# Fitting an antibody Fv to a Hymenobacter LytTR-type domain

The target is an HTH LytTR-type domain-containing protein from Hymenobacter, possibly just one domain of it. The binder is an antibody Fv.

Target sequence: MRLAEVWLFEISGSYTQIYFDQHRPLIPRTLQHLEQRLDGRVFFRANRQQIINLNWVESIEPWFSNTLKIRLRGGPEVEVSRQQSGRFRELLSL

Starting design: VH: EVQLVESGGGLVQPGGSLRLSCAASGFTSSSPAMHWVRQAPGKGLEWVAYINTKSGRISYADSVKGRFTISADTSKNTAYLQMNSLRAEDTAVYYCARYDLVTLPFLAYWGQGTLVTVSS VL: DIQMTQSPSSLSASVGDRVTITCRASQSVSSLLAWYQQKPGKAPKLLIYSASRLQSGVPSRFSGSRSGTDFTLTISSLQPEDFATYYCQQLQLPLMQLTFGQGTKVEIK

Folding the sequences together gives this model.
């Protein structure tokens, strides 16, 4: 499994669920741990529960309460939290 | 009314310098990012440089790196492009352009352009 | 480096024709792609953003789509005001650089 094929990391109980293709494996690592190890130019902590792969972003639009709504290839949607929206805009030259 | 106005273009010899300005007005809420995009006569669009005035982040196209410097004065709502060591291939219309919050990260606002001619 | 190859480089069409312009990325890219229209002596105008979303004020005869590394601009029924040059533009992540296609000139047949 290549990191480039992973499009989402999401909290699932005490585990983190990895999303690539139709596969949804679980790993015993926190998003905080992953955030420190992943390439921050490619992977972005969108909110408390999710890290997204920026290469899978299809659209970005303003959302309620100064958040952003992100759609990934294939249709999944992720909200960039209020706290993370400033960093997201900086990262994408926004 | 949202407006971007470029100025500072002109005729200059190879090896010379020019400073372009992009004055912004009418923006009530917009991205802090500003881009310069150029177009040589009869040719396509070429991205040149970007600055994020809030973070200070800057990026350049390889063709201008080391020769061009982008900067901004937020108190004047103005971005600048200092062009040094100019070459004939830098001859182009230079546009400044900005995102808005809806079309992120795409250039919704463009100035009219300013012509730079580098010729002996 | 990601390159955007736009095709065709020019085309001739009549009013009412369906026109299709393609930008192909040299490798897998995000859908952060825009289409711009430019008329002689004027600045580019944003038509489509995020591959398929229509900019405010742009007629619904314009549409954008993606299939793999191919991005397509379609004009369903060409109008006299649509004769122009069209450019795609991709945001190259994570370098935060913009890449334009070389352009497609749409001319009167």
């Amino acid at each position: 499994m290549r990191l480039a094929e992973v499009w989402l990391f999401e909290i699932s109980g005490s585990y983190t669920q990895i999303y690539f293709d139709q596969h949804r494996p679980l790993i015993p690592r926190t998003l905080q741990h992953l955030e420190q190890r992943l390439d921050g130019r490619v992977f972005f902590r969108a909110n408390r529960q999710q890290i997204i792969n920026l290469n899978w972003v299809e659209s970005i639009e303003p959302w309620f309460s100064n958040t952003l709504k992100i759609r990934l290839r294939g249709g999944p949607e992720v909200e960039v939290s209020r706290q993370q929206s400033g960093r997201f805009r900086e990262l994408l030259s926004l | 009314e949202v407006q971007l106005v470029e100025s500072g273009g002109g005729l200059v010899q190879p090896g010379g310098s020019l400073r372009l300005s992009c004055a912004a007005s009418g923006f009530t809420s917009s991205s802090p990012a500003m881009h310069w995009v150029r177009q040589a006569p009869g040719k396509g669009l070429e991205w040149v440089a970007y600055i994020n005035t809030k973070s200070g982040r800057i990026s350049y196209a390889d063709s201008v790196k080391g020769r061009f410097t982008i900067s901004a004065d937020t108190s004047k709502n103005t971005a600048y492009l200092q062009m040094n060591s100019l070459r004939a291939e830098d001859t182009a219309v230079y546009y400044c352009a900005r995102y808005d919050l809806v079309t992120l990260p795409f250039l919704a606002y463009w100035g009219q352009g300013t012509l730079v001619t580098v010729s002996s | 480096d990601i390159q955007m190859t736009q095709s065709p480089s020019s085309l001739s069409a009549s009013v009412g024709d369906r026109v299709t312009i393609t930008c192909r990325a040299s490798q897998s890219v995000s859908s952060l792609l825009a289409w711009y229209q430019q008329k002689p002596g004027k600045a580019p105008k944003l038509l489509i953003y995020s591959a398929s979303r229509l900019q405010s004020g742009v007629p619904s005869r314009f549409s954008g789509s993606r299939s793999g590394t191919d991005f397509t601009l379609t004009i369903s029924s060409l109008q006299p005001e649509d004769f122009a040059t069209y450019y795609c533009q991709q945001l190259q992540l994570p370098l935060m650089q913009l890449t334009f296609g070389q352009g497609t000139k749409v001319e009167i047949k």

All structures and binding outcomes here are computed predictions, with nothing measured experimentally. Numbering is sequential along each chain. Binder residues are marked VH or VL, and unmarked residues are the target's.

In the starting design, VH gathers around the target's C-terminal end, where VH Asn52 and VH Tyr99 hydrogen-bond to the backbones of Leu94 and Ser93, respectively. VL CDR1 and CDR2 lie along Val57 to Glu61, while VL CDR3 reaches Arg41, Leu54 and Leu91 to Ser93. Each step is compared with the baseline, the best design so far.

## VH P105G + VH F106M + VL P94V

What happens when both CDR3 loops give up a proline and VH Phe106 becomes methionine?

Prediction: The design ranks better and becomes the baseline. VL Pro94 rests on Arg41, whereas valine packs against Val42, Leu54 and Asn55, a partly hydrophobic patch that plausibly suits it. VH Gly105 gives up proline's contact with Leu94 and only grazes Leu92, and VH position 106 has no stable contact either way.

The pose shifts, giving VH Leu101 a backbone hydrogen bond to Arg89 and bringing VH Leu104 onto Leu92, while VL Ser31 loses its bond to Val57. No single substitution can take the credit.

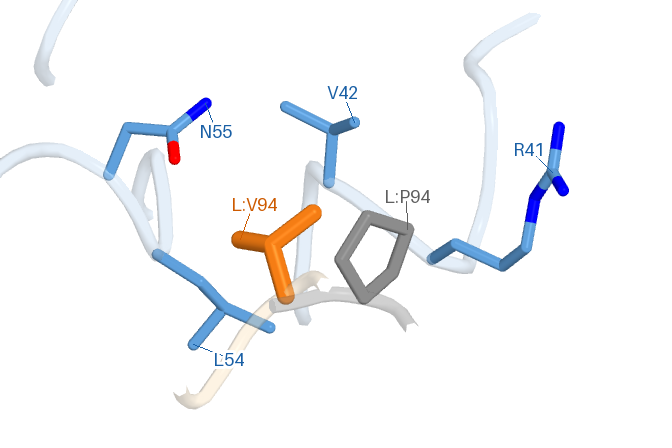
VL P94V near Arg41, Val42, Leu54 and Asn55, with the old side chain gray, the new one orange and target residues blue. These views use one predicted model apiece and draw its polar contacts as dashes; only those that persist from model to model count as bonds in the text.

## VH L101V + VL S30M

How does a shorter side chain in VH CDR3 combine with a longer one in VL CDR1?

Prediction: The pair is expected to hurt, so the baseline stays. VH Val101 keeps the backbone bond to Arg89, and VL Met30 lies against Val57 just as serine does. The cost may lie elsewhere, as VH Leu104 trades Leu92 for Ile60 and VL Ser31 loses a hydrogen bond to the Ile60 backbone.

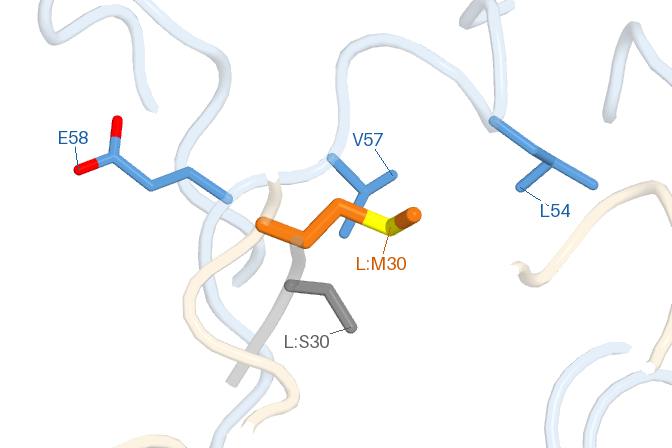
VL S30M beside Leu54, Val57 and Glu58.

## VH L101Y + VL R53I

What about tyrosine at VH 101, with isoleucine in VL CDR2?

Prediction: This step is predicted to improve binding, and both substitutions are kept. VH Tyr101 retains the backbone bond to Arg89 and adds packing against Arg89 and Glu90, whose long side chains offer a surface for an aromatic ring. VL Ile53 sits on Pro62 as arginine does, perhaps a better match for that nonpolar residue. Either substitution could be responsible.

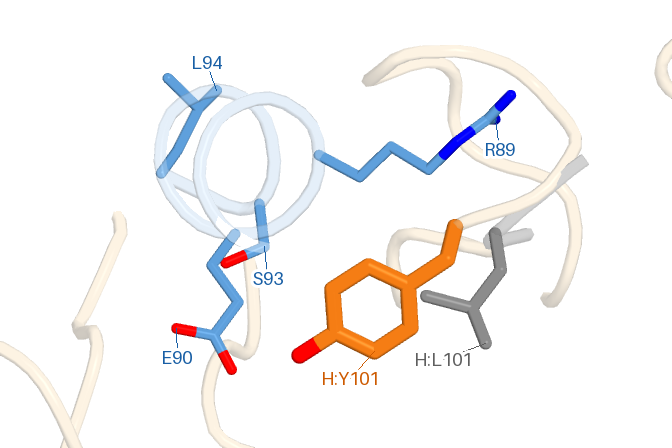
VH L101Y with Arg89, Glu90, Ser93 and Leu94.

## VH Y50A + VH V102T

What follows from removing a ring in VH CDR2 and adding a hydroxyl in VH CDR3?

Prediction: The pair is expected to help and forms the new baseline. VH Ala50 still contacts Leu94, so that contact does not need a ring, and the smaller residue may ease crowding. VH Thr102, like valine, only brushes Arg89. VL Met96 picks up Leu92 as VL Leu93 lets it go. These contacts do not clearly explain the gain.

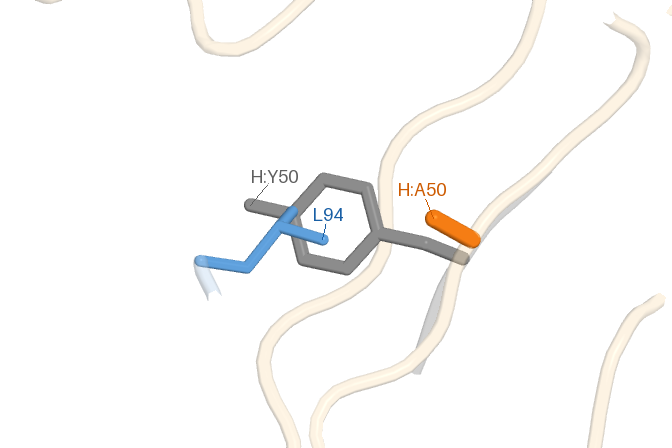
VH Y50A next to Leu94.

## VH P32Y + VH N52M + VH L104Y

How do bulkier residues in all three VH loops fare?

Prediction: The design ranks far worse and is discarded. VH Asn52 hydrogen-bonds to the backbones of Ser93 and Leu94, which methionine cannot replicate despite packing on Glu90, Leu91 and Ser93. VH Tyr104 keeps Pro62 but exchanges leucine's Arg89 and Leu92 contacts for Ile60, Leu68 and Leu94. VH Tyr32 finds no stable partner, and VH Tyr99 loses its bond to the Arg89 backbone. The new packing apparently fails to repay the lost hydrogen bonds.

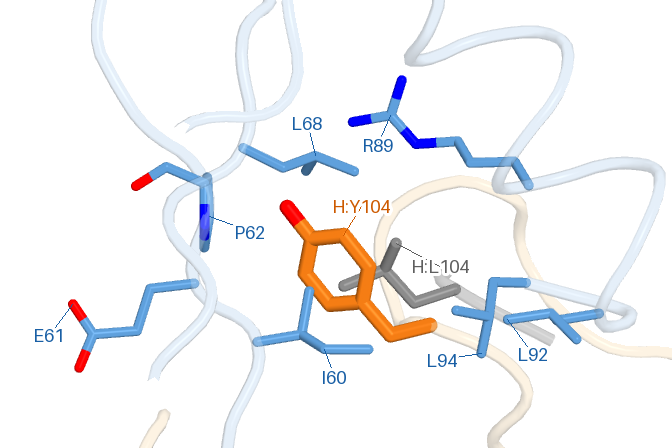
VH L104Y among Ile60, Pro62, Leu68, Arg89, Leu92 and Leu94.

## VH R57I + VH Y101M + VL S31F

What if three polar side chains become hydrophobic?

Prediction: Binding is predicted to be strongly impaired, and the baseline holds. VL Ser31 pairs backbone to backbone with Glu58 and also bonds to the Ile60 backbone. Phenylalanine loses both bonds and instead packs on Val57, Ile60, Phe88 and Leu92. VH Met101 keeps tyrosine's packing but lacks its hydrogen bond to Glu90, while VH Ile57 preserves the Leu94 contact. This suggests that the target's strand edge prefers a hydrogen-bonding partner.

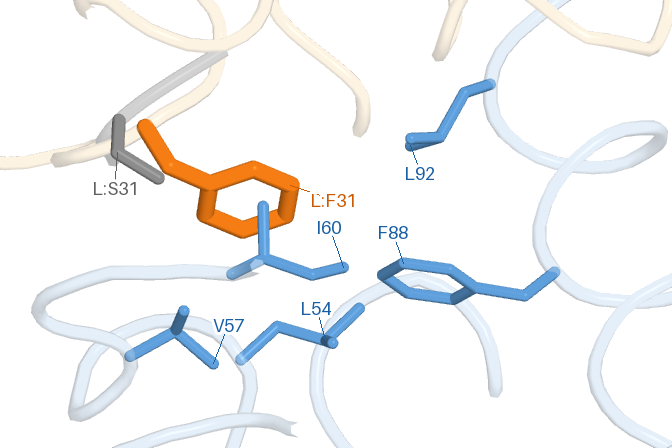
VL S31F near Val57, Ile60, Phe88 and Leu92, with the old binder laid onto the new pose.

## VH D100E + VH L104Y

How does tyrosine at VH 104 do alongside a longer acid in the same loop?

Prediction: The pair is expected to hurt substantially and is dropped. VH Tyr104 touches Pro62 and Leu92 but not Arg89, and VH Tyr101 loses its backbone bond to Arg89. Neither acid at VH 100 makes steady target contact, so either substitution may be acting through the loop's shape.

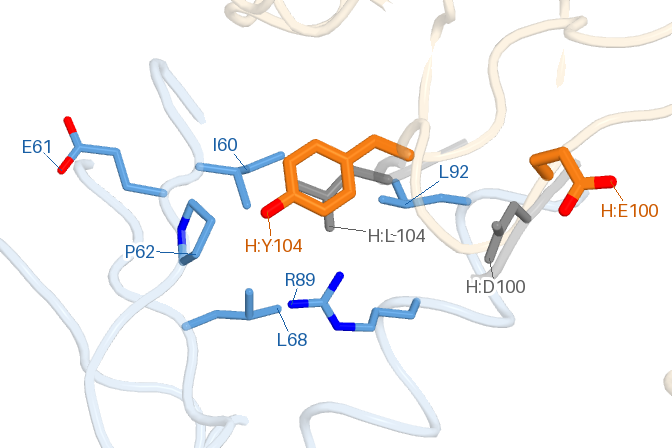
VH L104Y + VH D100E near Ile60, Pro62, Arg89 and Leu92.

## VH A33V + VH Y99S + VH L104I

What comes of two beta-branched residues and a serine at VH 99?

Prediction: This combination ranks far worse and is not kept. VH Tyr99 bonds to the Arg89 backbone and packs on Leu92 and Ser93, whereas serine merely grazes Ser93, probably for lack of reach. VH Ile104 swaps Arg89 for Ile60. VH Val33 adds a Leu94 contact and framework VL Arg66 gains a salt bridge to Glu58, but neither rescues the design.

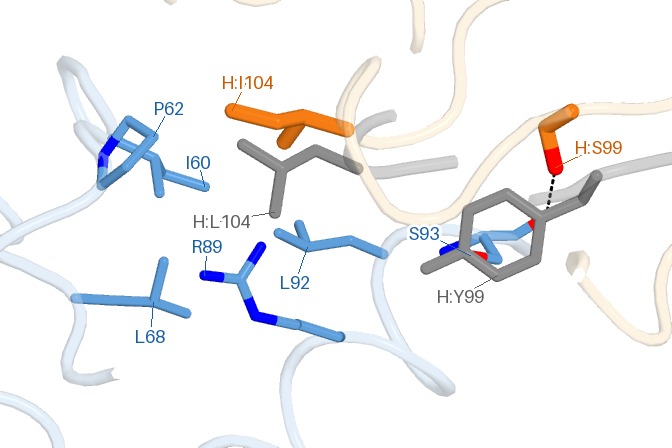
VH L104I + VH Y99S with Ile60, Pro62, Arg89, Leu92 and Ser93.

## VH M34I + VL Q92N

What is the effect of conservative substitutions in VH CDR1 and VL CDR3?

Prediction: They are predicted to impair binding severely, so neither is retained. Neither position steadily touches the target before or after. VL Val94 loses Val42, but the contacts do not account for so large a drop. These residues may support the loops from behind.

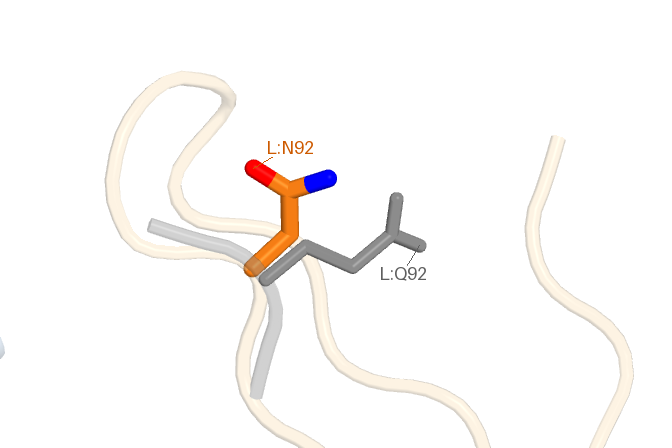
VL Q92N, with no target residue near enough to be drawn.

## VH T102K + VH L104S

What does a more polar VH CDR3 do?

Prediction: It is expected to hurt a great deal, leaving the baseline unchanged. VH Ser104 touches only Ile60, giving up leucine's hold on Pro62, Arg89 and Leu92. A small hydroxyl side chain is probably a poor filler for this largely nonpolar site. VH Lys102 skims Pro62 instead of Arg89 and offers little in return.

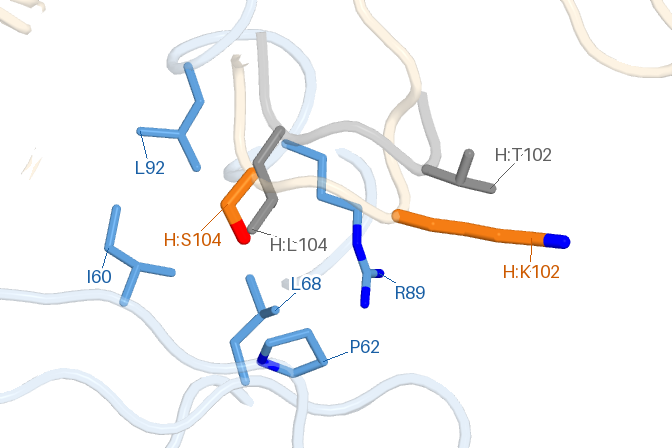
VH L104S + VH T102K near Ile60, Pro62, Arg89 and Leu92.

## VH G105I + VL V94S

What if VH CDR3 gains a branched side chain while VL CDR3 loses one?

Prediction: The result ranks far worse and is set aside. VL Ser94 keeps Val42 and hydrogen-bonds to Asn55, but loses valine's packing on Leu54. VH Ile105 lacks even glycine's faint contact with Leu92 and may restrict the loop's backbone. VL Ile53 also comes off Pro62.

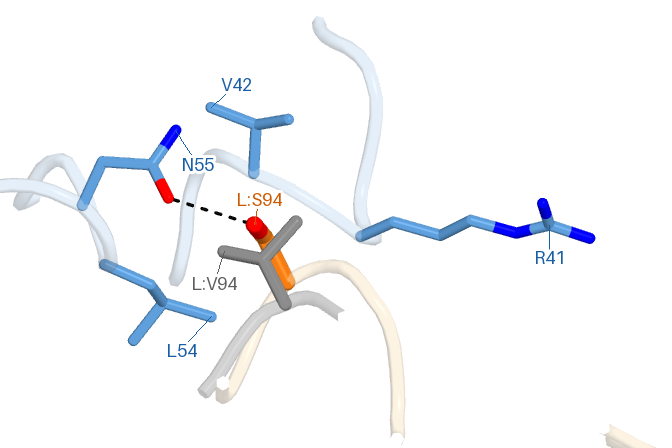
VL V94S beside Val42, Leu54 and Asn55.

## VH Y99N + VH Y101W + VH L104V

How does VH CDR3 respond when its bulk is redistributed?

Prediction: A large impairment of binding is predicted, and the baseline stands. The pose moves, and VH Asn99 bonds to the backbone of Ser93 instead of Arg89. VH Trp101 packs on Leu68 and Arg89 without tyrosine's hydrogen bonds, and VH Val104 reaches only Ile60 and Pro62. The loop's grip on the target's C-terminal helix appears much reduced.

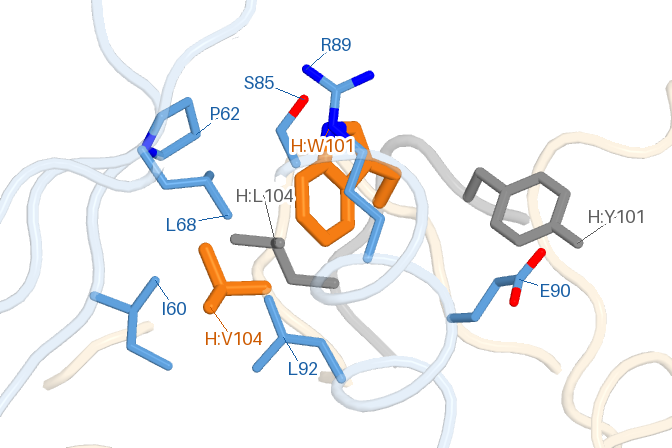
VH L104V + VH Y101W among Ile60, Pro62, Leu68, Arg89, Glu90 and Leu92.

## VH A33T + VH N52L + VH Y101P

What happens with threonine, leucine and proline facing the target's C-terminal end?

Prediction: The trio is expected to hurt badly and is not carried forward. VH Leu52 resembles asparagine in size but has no amide, so it keeps Ser93 packing while both backbone bonds disappear. VH Pro101 retains the backbone bond to Arg89 but none of tyrosine's side-chain contacts. VH Thr33 rests on Ser93 as alanine does, which points to the other two as likelier causes.

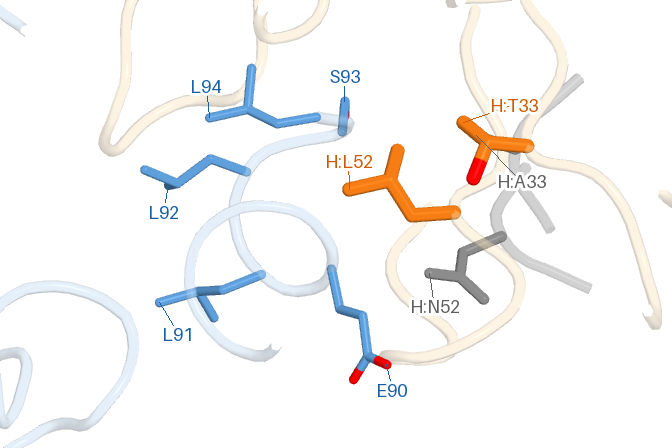
VH N52L + VH A33T near Glu90, Leu92, Ser93 and Leu94.

## VH L104I + VL L32F

How do an isomer at VH 104 and a ring in VL CDR1 work together?

Prediction: They rank far worse, and both leucines stay. VH Ile104 holds Leu92 and gains Ile60 but releases Pro62 and Arg89. VL Phe32 adds Val57 and Leu92 to leucine's Ile60 contact, yet neighbouring VL Ser31 loses its bond to the Ile60 backbone. Shape seems to matter here more than added hydrophobic contact.

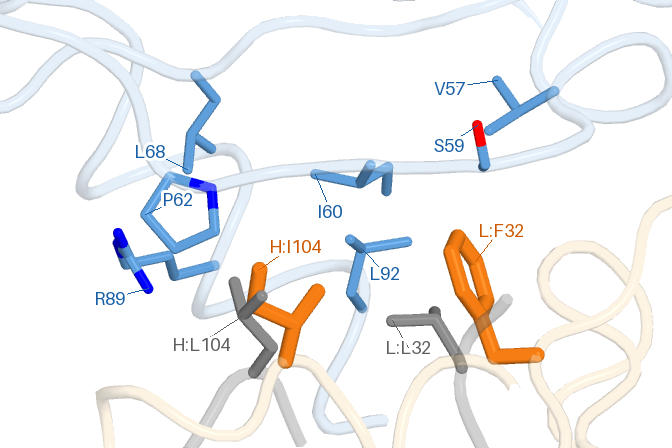
VH L104I + VL L32F with Val57, Ile60, Pro62, Arg89 and Leu92.

## VH S31N + VL V94I

What does modest growth in VH CDR1 and VL CDR3 bring?

Prediction: This step is predicted to impair binding and is dropped. VL Ile94 meets the same Val42, Leu54 and Asn55 as valine. VH Asn31 loses serine's hydrogen bond to Ser93 and gains nothing, making it the likelier cause, though it is not tested alone.

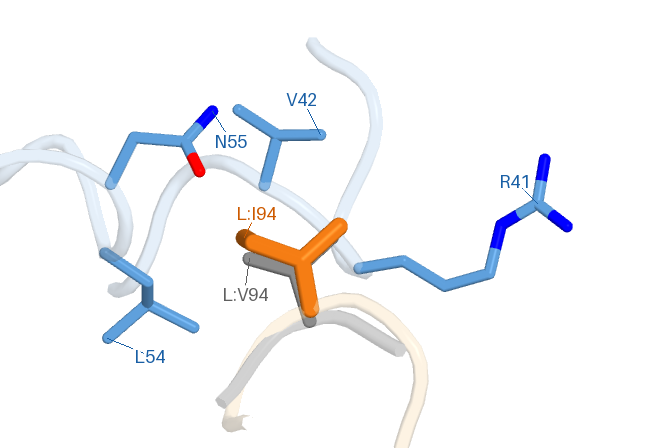
VL V94I against Val42, Leu54 and Asn55.

## VL L91F + VL L93I

What if two VL CDR3 leucines become other hydrophobic residues?

Prediction: The design ranks worse, so the baseline remains. VL Phe91 packs on Leu92 and Leu94, where leucine only grazes Leu92, and VL Ile93 moves from Val57 to Leu54 and Leu92. However, VL Met96 loses Leu91 and Leu92, so the new contacts may simply displace existing ones.

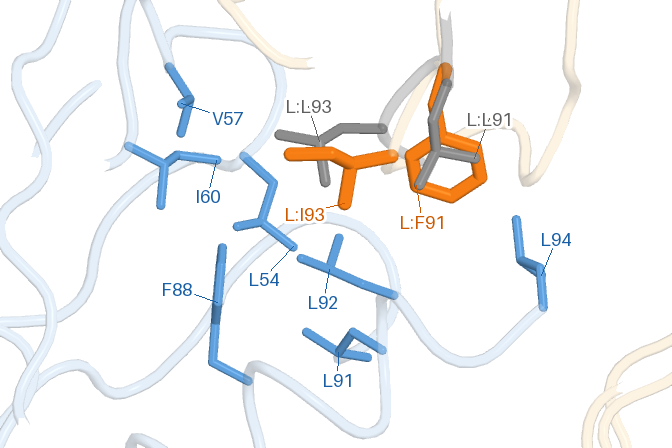
VL L93I + VL L91F among Leu54, Val57, Leu91, Leu92 and Leu94.

## VH S55N + VH R57F + VH Y99W

How do two substitutions in VH CDR2 combine with tryptophan at VH 99?

Prediction: They are expected to hurt and are not adopted. VH Trp99 packs on Arg89, Glu90 and Ser93 and hydrogen-bonds to Ser93, but gives up Leu92 and the bond to the Arg89 backbone, which may be worth more. VH Phe57 adds Arg41 to its Leu94 contact, while VH Asn55, like serine, hardly reaches Leu94.

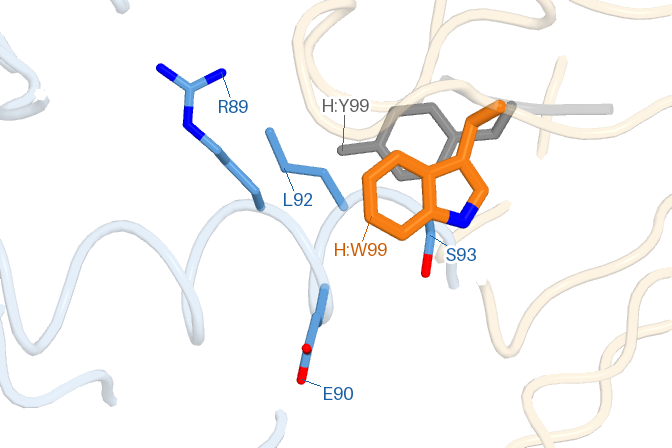
VH Y99W beside Arg89, Glu90, Leu92 and Ser93.

## The resulting design

The best design carries VH Y50A + VH L101Y + VH V102T + VH P105G + VH F106M + VL R53I + VL P94V. It ranks far better than the start, and its interface is predicted with confidence.

Final design: VH: EVQLVESGGGLVQPGGSLRLSCAASGFTSSSPAMHWVRQAPGKGLEWVAAINTKSGRISYADSVKGRFTISADTSKNTAYLQMNSLRAEDTAVYYCARYDYTTLGMLAYWGQGTLVTVSS VL: DIQMTQSPSSLSASVGDRVTITCRASQSVSSLLAWYQQKPGKAPKLLIYSASILQSGVPSRFSGSRSGTDFTLTISSLQPEDFATYYCQQLQLVLMQLTFGQGTKVEIK

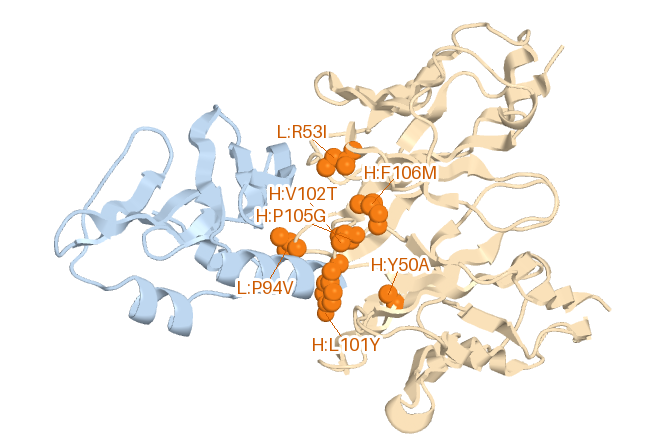
The whole final complex, with the target pale blue, the binder pale orange and side chains that differ from the start as orange spheres.

## What does this target want from a binder?

Because substitutions come in groups, preferences at single positions are inferences. Along Arg89 to Leu94, the predictions favor well-placed hydrogen bonds backed by packing: tyrosines at VH 99 and VH 101, asparagine at VH 52 and serine at VH 31. VH Lys54 adds a salt bridge to Glu90, and alanine suffices at VH 50. Along the Glu58 to Ile60 strand, they favor small, polar VL Ser31 bonding to the backbone.

At the nonpolar patches, they favor aliphatic residues of the appropriate shape. VH Leu104 spans Pro62, Arg89 and Leu92, and every replacement tried loses Arg89 in a design that ranks far worse. VL Val94 covers Val42 and Leu54, VL Ile53 sits on Pro62, and VL Met96 lies across Leu91, Leu92 and Leu94.

The predictions argue against trading hydrogen bonds for hydrophobic bulk, crowding VL CDR1 or CDR3 with phenylalanine, or assuming that residues without target contacts, such as VH Met34 and VL Gln92, are free to change.